The target is ribosome-binding factor A from Fulvimarina manganoxydans: MRDDMDRIETLIRSRIEEDFTNVPIVRVDVKPDTDEDGEDILWVRVIFDGQPADLDRRAVLKSIGRLRDVLEDIDVYDFPVISFASLADVHAASSA

The starting binder is a nanobody: QVQLVESGGGLVQPGGSLRLSCAASGSNFVVYTHGWYRQAPGKQRELVAHIYLGGRTYYADSVKGRFTISRDNAKNTVYLQMNSLKPEDTAVYYCNERNAGFLPPGRLPPGGGGSWGQGTQVTVSS

Structure prediction before any mutation:
């Protein structure tokens, strides 16, 4: 577990909210992990109120680079692996 | 609504190559993650390869080094390049589009979750 996770989550959430203005961002969840090759990664789940079609395609495609920029400013080099989930998706998973 | 159409399957000799394609329509393609699964007769569907936004990939041990997953975001298409094919690769290959959440690729449900194509047959035989 990283000691600076609260700071990391705050930066990621703030950047996501700046970049995705067409839908309400409900929550951003961040989980540290190690990939199969032993490289440090951050799982980033962006939970939004809307439909997947509402997400701006260009913002989605740029999102990893944008997150890397803010993380590098605080010397965090874990690779962000980003996924987007609607509230409906999260609710369906909780009911399963 | 969402349609996933696989193509590129066929009959090939051991050691040969095939490239599968999966054209997606009716969804915001870049929001989702994509994978290839396969199912041989009498067996359960199994994950073959998966790709996340940004290009990180996962491969089942049985295909690692022989298969390559990729996607073309401009064409909303996912590919599976299959090299050094073996008879045990014989199966129906399915394309999947889903929201992976926090689950690592190896723990993604093989039979549920997201949208699925109808499959394309790959047969590796002498």
């Amino acid at each position: 577990m990283r000691d600076d996770m609260d700071r990391i989550e705050t930066l990621i959430r703030s950047r996501i909210e700046e970049d995705f203005t067409n839908v309400p961002i409900v929550r951003v969840d961040v989980k540290p992990d190690t990939d199969e090759d032993g490289e440090d990664i951050l799982w980033v789940r962006v939970i939004f109120d809307g439909q997947p079609a509402d997400l701006d395609r260009r913002a989605v495609l740029k999102s990893i680079g944008r997150l890397r920029d803010v993380l590098e400013d605080i010397d965090v080099y874990d690779f962000p692996v980003i996924s987007f989930a609607s509230l409906a998706d999260v609710h369906a998973a909780s009911s399963a | 609504q969402v349609q996933l159409v696989e193509s590129g399957g066929g009959l090939v000799q051991p050691g040969g190559s095939l490239r599968l394609s999966c054209a997606a329509s009716g969804s915001n393609f870049v929001v989702y993650t994509h994978g290839w699964y396969r199912q041989a007769p009498g067996k359960q569907r199994e994950l073959v390869a998966h790709i996340y936004l940004g290009g990180r990939t996962y491969y089942a041990d049985s295909v690692k080094g022989r298969f390559t997953i990729s996607r073309d975001n401009a064409k909303n298409t996912v590919y599976l390049q299959m090299n050094s094919l073996k008879p045990e690769d014989t199966a129906v290959y399915y394309c999947n589009e889903r929201n992976a959440g926090f689950l690592p690729p190896g723990r993604l449900p093989p039979g549920g979750g997201g949208s699925w194509g109808q499959g394309t047959q790959v047969t590796v035989s002498s």

The site spans target strands bearing W43, R45, V81 and F84, helices bearing P52, V60 and D89, and an acidic stretch from D33 to D37. Numbering is sequential along each chain, not by an antibody scheme. Every structure and effect on binding described here comes from computation, with no experiment behind it. Each design edits the best one so far, called the incumbent.

The first design makes N28I and P104L. In CDR1, N28 hydrogen-bonds to the target backbone at P52 and L55; in CDR3, P104 grazes target W43. The predicted effect is negative. I28 rests against target P52 and A53, while L104 makes only glancing contacts. The lost hydrogen bonds may matter, though neither edit is isolated.

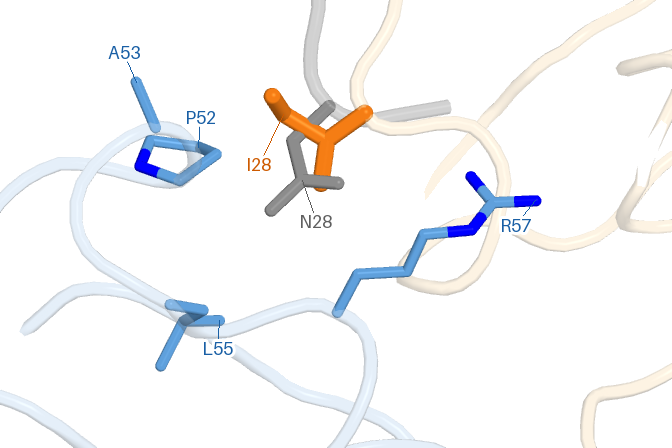
N28I beside target P52, A53 and L55, with the old side chain gray, the new one orange and target residues blue. Each close-up shows one of several predicted models, with close polar atoms joined by dashes; the text counts only contacts that most of the models share.

Next come V30A, L53Y and R56V. V30 touches target R57, V60 and L61; L53 touches target V60, I82 and F84; R56 forms a salt bridge with target D35. Predicted binding is greatly reduced. No reliable binding geometry emerges, so disrupted packing and the removed charge are only possible explanations.

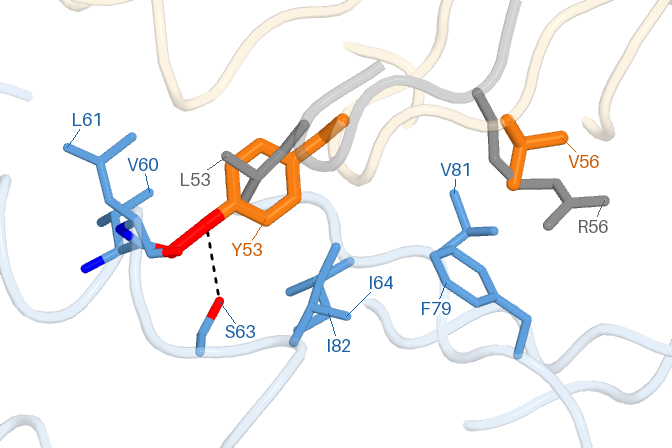
L53Y and R56V with target V60, I64, F79, V81 and I82.

V30D and Y52R put charges where V30 meets the target helix and Y52 meets target W43 and V81. This design comes out far behind in the prediction. The nanobody cannot be placed with confidence, plausibly because burying charges against largely nonpolar surfaces is costly.

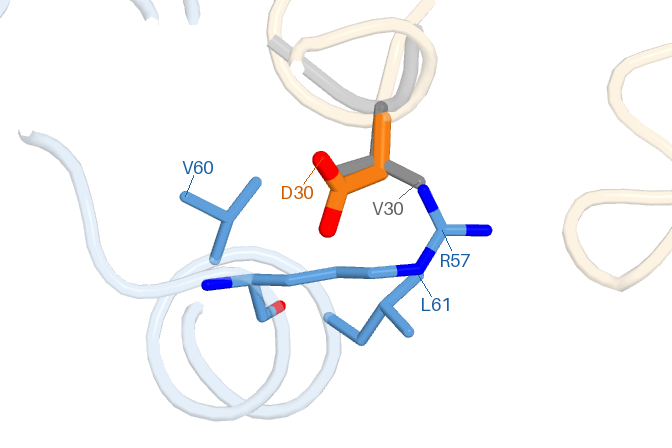
V30D, laid onto the incumbent's pose, with target R57, V60 and L61.

V30Q, V31I and R56H alter the same helix contact, V31's contact with target L55, and the salt bridge to target D35. The predicted effect is strongly negative, and the placement is again uncertain. Alanine, aspartate and glutamine all make binder position 30 less hydrophobic, a possible common cause, although each arrives with other edits.

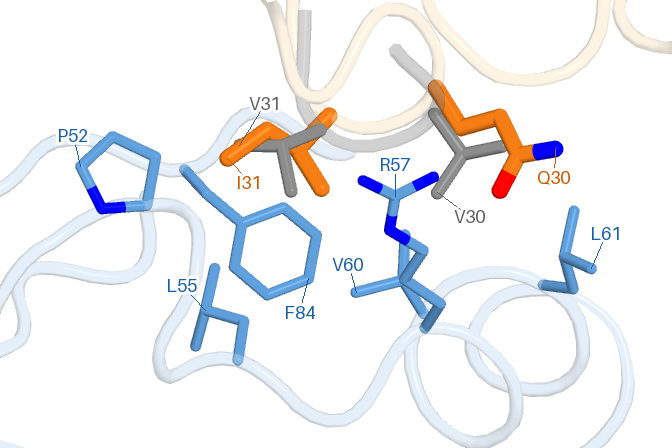
V30Q and V31I with target L55, R57, V60 and L61.

Y58R, R98P and A100P replace a tyrosine lying against target E36 and two CDR3 residues without lasting target contacts. Predicted binding is improved, and all three edits enter the incumbent. The nanobody shifts: P100 settles against target F84, A85 and D89, and binder N99 gains a hydrogen bond to the D89 backbone. R58 still touches target E36, and P98 has no steady partner. Proline restricts backbone motion, so the loop may now be held in a fitting shape.

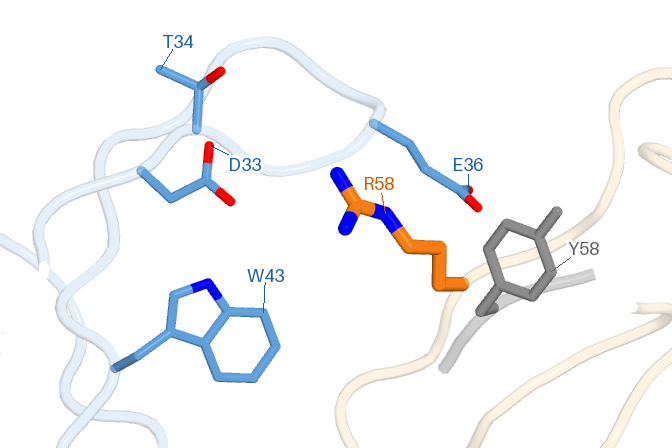
Y58R with target D33, T34, E36 and W43.

G101W, L103Q and P105M all lie in CDR3. The G101 backbone hydrogen-bonds to target R45, L103 touches target D29, K31, W43 and R45, and P105 touches that same W43. Predicted binding is essentially unchanged, so the incumbent stays. W101 keeps the bond and adds packing with target R45, I47, V90 and A93; Q103 meets target W43 and S83, and M105 target K31. Binder V31 and L53 lose target V60, so gains and losses may cancel.

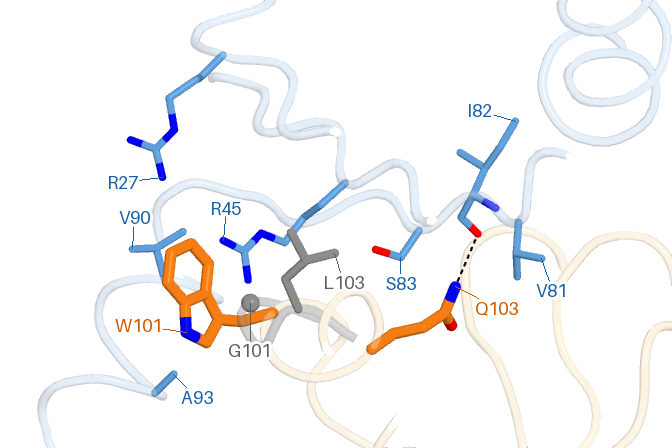
G101W and L103Q with target R45, S83, V90 and A93.

R56Y and P100A replace the arginine contacting target D35 and F79 and the proline against target F84, A85 and D89. The design comes out behind in the prediction. Y56 hydrogen-bonds to target D35 and lies against target I41, W43 and V81, but A100 only brushes target A85, and binder N99 and G101 lose their hydrogen bonds. The cost probably lies in CDR3.

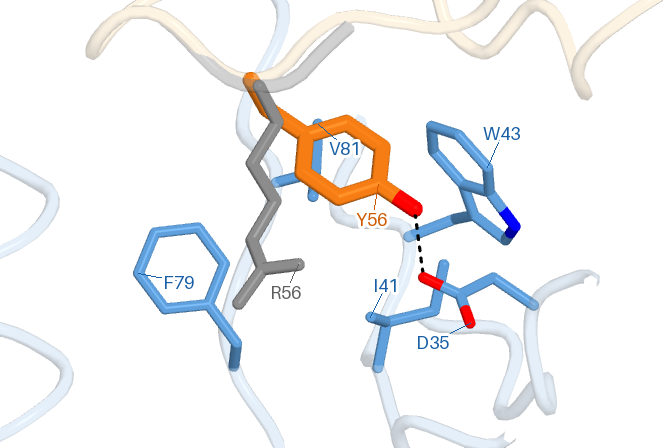
R56Y with target D35, I41, W43 and V81.

Another design pairs P100A, at the same contact, with R58N, where arginine touches target E36. Predicted binding is sharply reduced. N58 still reaches E36, but A100 makes only faint contacts and binder N99 again loses its bond. Removing a positive charge beside the acidic stretch may compound the loss of proline.

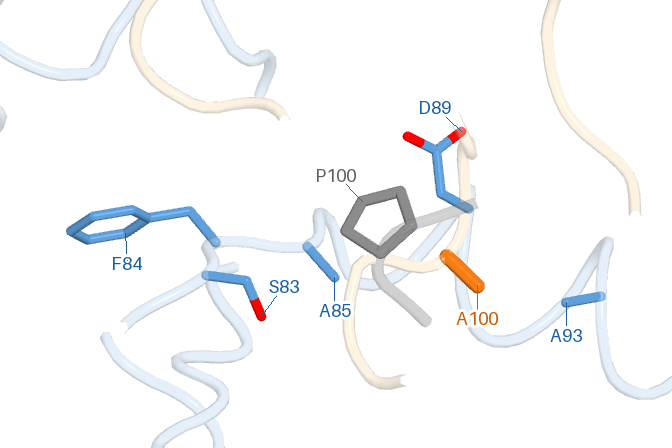
P100A with target F84, A85, D89 and A93.

R56Y now comes with G101Y, changing the salt bridge partner of target D35 and the glycine bonded to target R45. The predicted effect is positive, and both tyrosines are carried forward. Y56 again bonds to target D35 and covers I41, W43 and V81. Y101 keeps the backbone bond while lying against target R45, I47, V90 and A93. Both rings add packing while retaining a polar contact, so either could account for the gain.

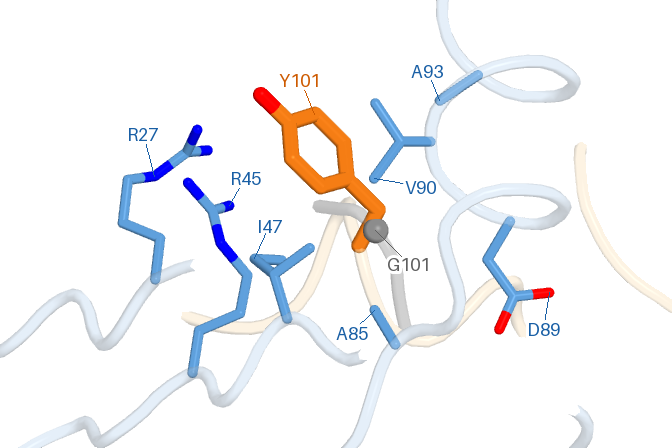
G101Y with target R45, I47, V90 and A93.

V31M, Y56V and P100D follow. V31 touches target L55, V60 and F84, Y56 has the contacts just described, and P100 now supplements its packing with a backbone bond to target S83. Predicted binding is reduced. In a shifted pose, M31 reaches target F48 and P52, V56 touches only target F79 and V81, and D100 forms a salt bridge with target R45. Binder Y101 loses R45 and binder N99 loses its bond, losses the new charge pair apparently cannot repay.

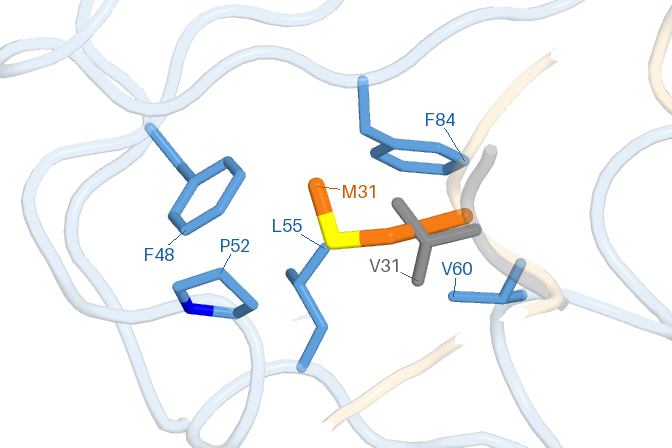
V31M with target F48, P52, L55, V60 and F84.

N99D and Y101G replace the asparagine bonded to target D89 and the ring lying across target R45, I47, V90 and A93. The prediction puts this design behind. D99 has no stable contact, while G101 makes backbone bonds to target S83 and F84. Aspartate lacks asparagine's side-chain hydrogen bond donor and may also be repelled by target D89.

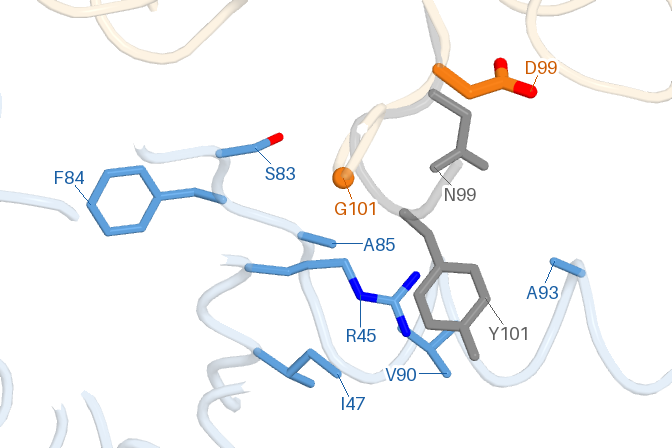
N99D and Y101G with target R45, S83, F84 and V90.

Y56F and P100S remove the hydroxyl near target D35 and the proline ring against target F84, A85 and D89. The predicted effect is large and negative. F56 retains the packing but not the hydrogen bond, S100 scarcely reaches target D89, and binder N99 loses its bond. Serine may leave the loop too flexible, with the missing hydroxyl a possible further cost.

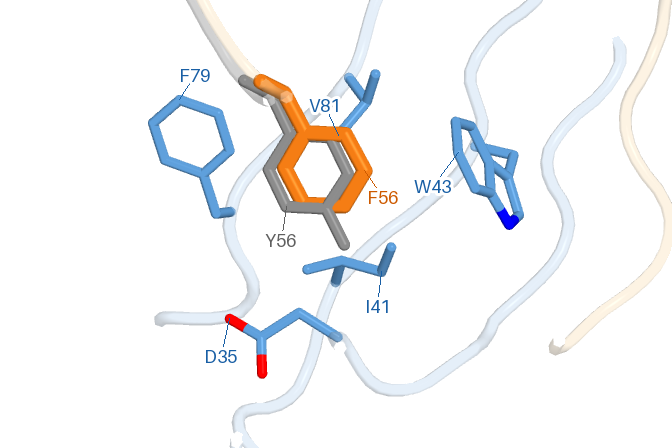
Y56F with target D35, I41, W43 and V81.

Y56F, R58N and P100A alter those same contacts plus an arginine that now only skims target D35, E36 and W43. The design falls far behind in the prediction. F56 again packs without bonding, N58 grazes target E36, and A100 keeps only target A85. Binder N99 and Y101 lose their hydrogen bonds, suggesting again that P100 positions its neighbors.

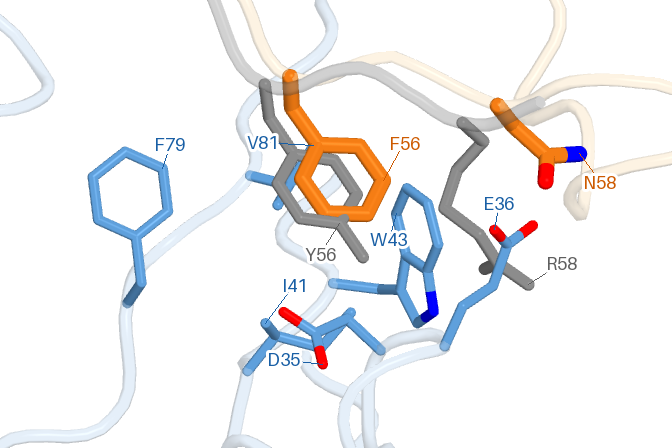
Y56F and R58N with target D35, E36, W43 and V81.

In Y32L, T33N and R58N, the old tyrosine touches target P52, the threonine has no steady partner, and the arginine skims the acidic stretch. Predicted binding is reduced. L32 loses contact, while N33 and N58 merely brush target S83 and E36, respectively. Lost aromatic packing or weaker electrostatic attraction could be responsible.

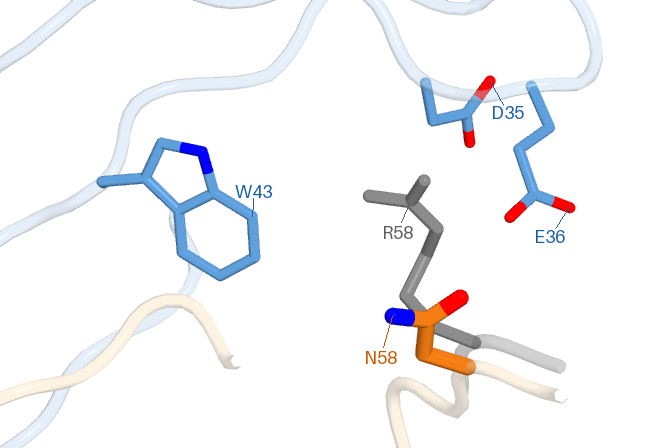
R58N with target D35, E36 and W43.

Y32W, Y56M and Y101E replace the tyrosines at target P52, around target D35 and W43, and around target R45 and I47. The predicted effect is strongly negative. W32 keeps its contact, M56 retains only target W43 and V81, and E101 forms a salt bridge with target R45 but loses I47. Binder N99 also parts from target D89. Pairing an acid with target R45 again seems insufficient to offset lost packing and hydrogen bonds.

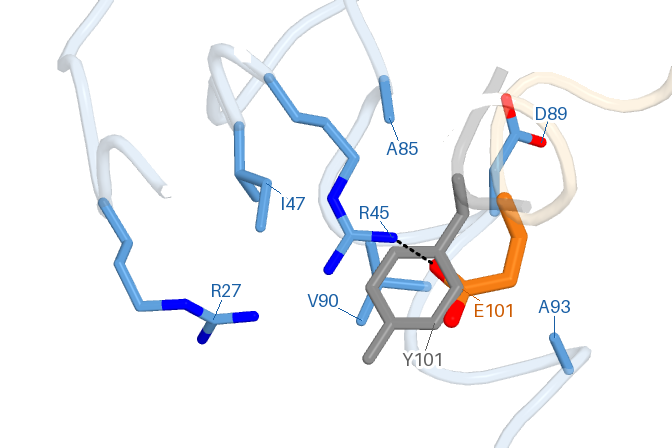
Y101E with target R45, I47, D89, V90 and A93.

V30W, Y101G and L108P change the valine against target R57, V60 and L61, the tyrosine over target R45, I47, V90 and A93, and a leucine without lasting contact. This design comes out ahead in the prediction and becomes the incumbent. W30 rests on target R57 and V60, G101 keeps its backbone bond to target R45, and P108 has no steady partner. Binder R58 gains a salt bridge with target E36, while binder N28 loses its hydrogen bonds. The larger hydrophobic side chain or the new charge pair may help, but the contacts do not single out an edit.

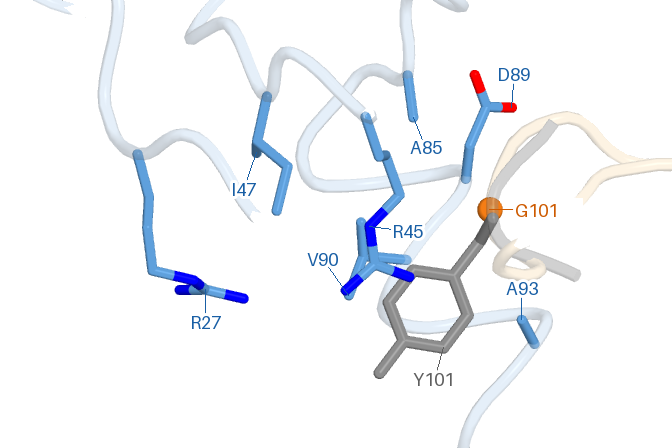
Y101G with target R45, I47, V90 and A93.

The best design overall carries V30W, R56Y, Y58R, R98P, A100P and L108P, with a confidently modelled interface and predicted binding greatly improved over the start: QVQLVESGGGLVQPGGSLRLSCAASGSNFWVYTHGWYRQAPGKQRELVAHIYLGGYTRYADSVKGRFTISRDNAKNTVYLQMNSLKPEDTAVYYCNEPNPGFLPPGRPPPGGGGSWGQGTQVTVSS

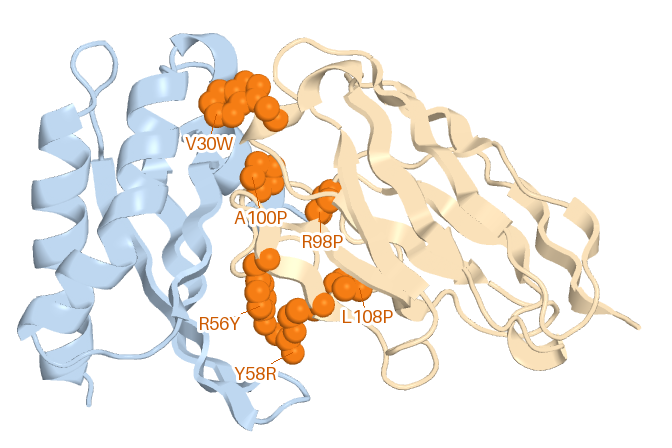
The final complex, with the target pale blue, the binder pale orange and side chains that differ from the start as orange spheres.

Because edits come in groups, preferences at single positions remain inferences. The predictions favor a hydrophobic side chain, valine or tryptophan, at binder position 30 against target R57 and V60, with binder Y32, Y52 and L53 retained for packing. They favor tyrosine at binder position 56, where it both covers target W43 and V81 and bonds to target D35, and arginine at 58 beside the acidic stretch. In CDR3 they favor N99 and P100 against target D89, while position 101 accepts glycine or an aromatic ring that preserves the backbone bond to target R45.

The predictions argue against small or polar residues at binder position 30, asparagine at 58, and acids at 99 through 101. Most consistently, they favor keeping P100: every design that replaces it loses the neighboring hydrogen bond to target D89 and has reduced predicted binding.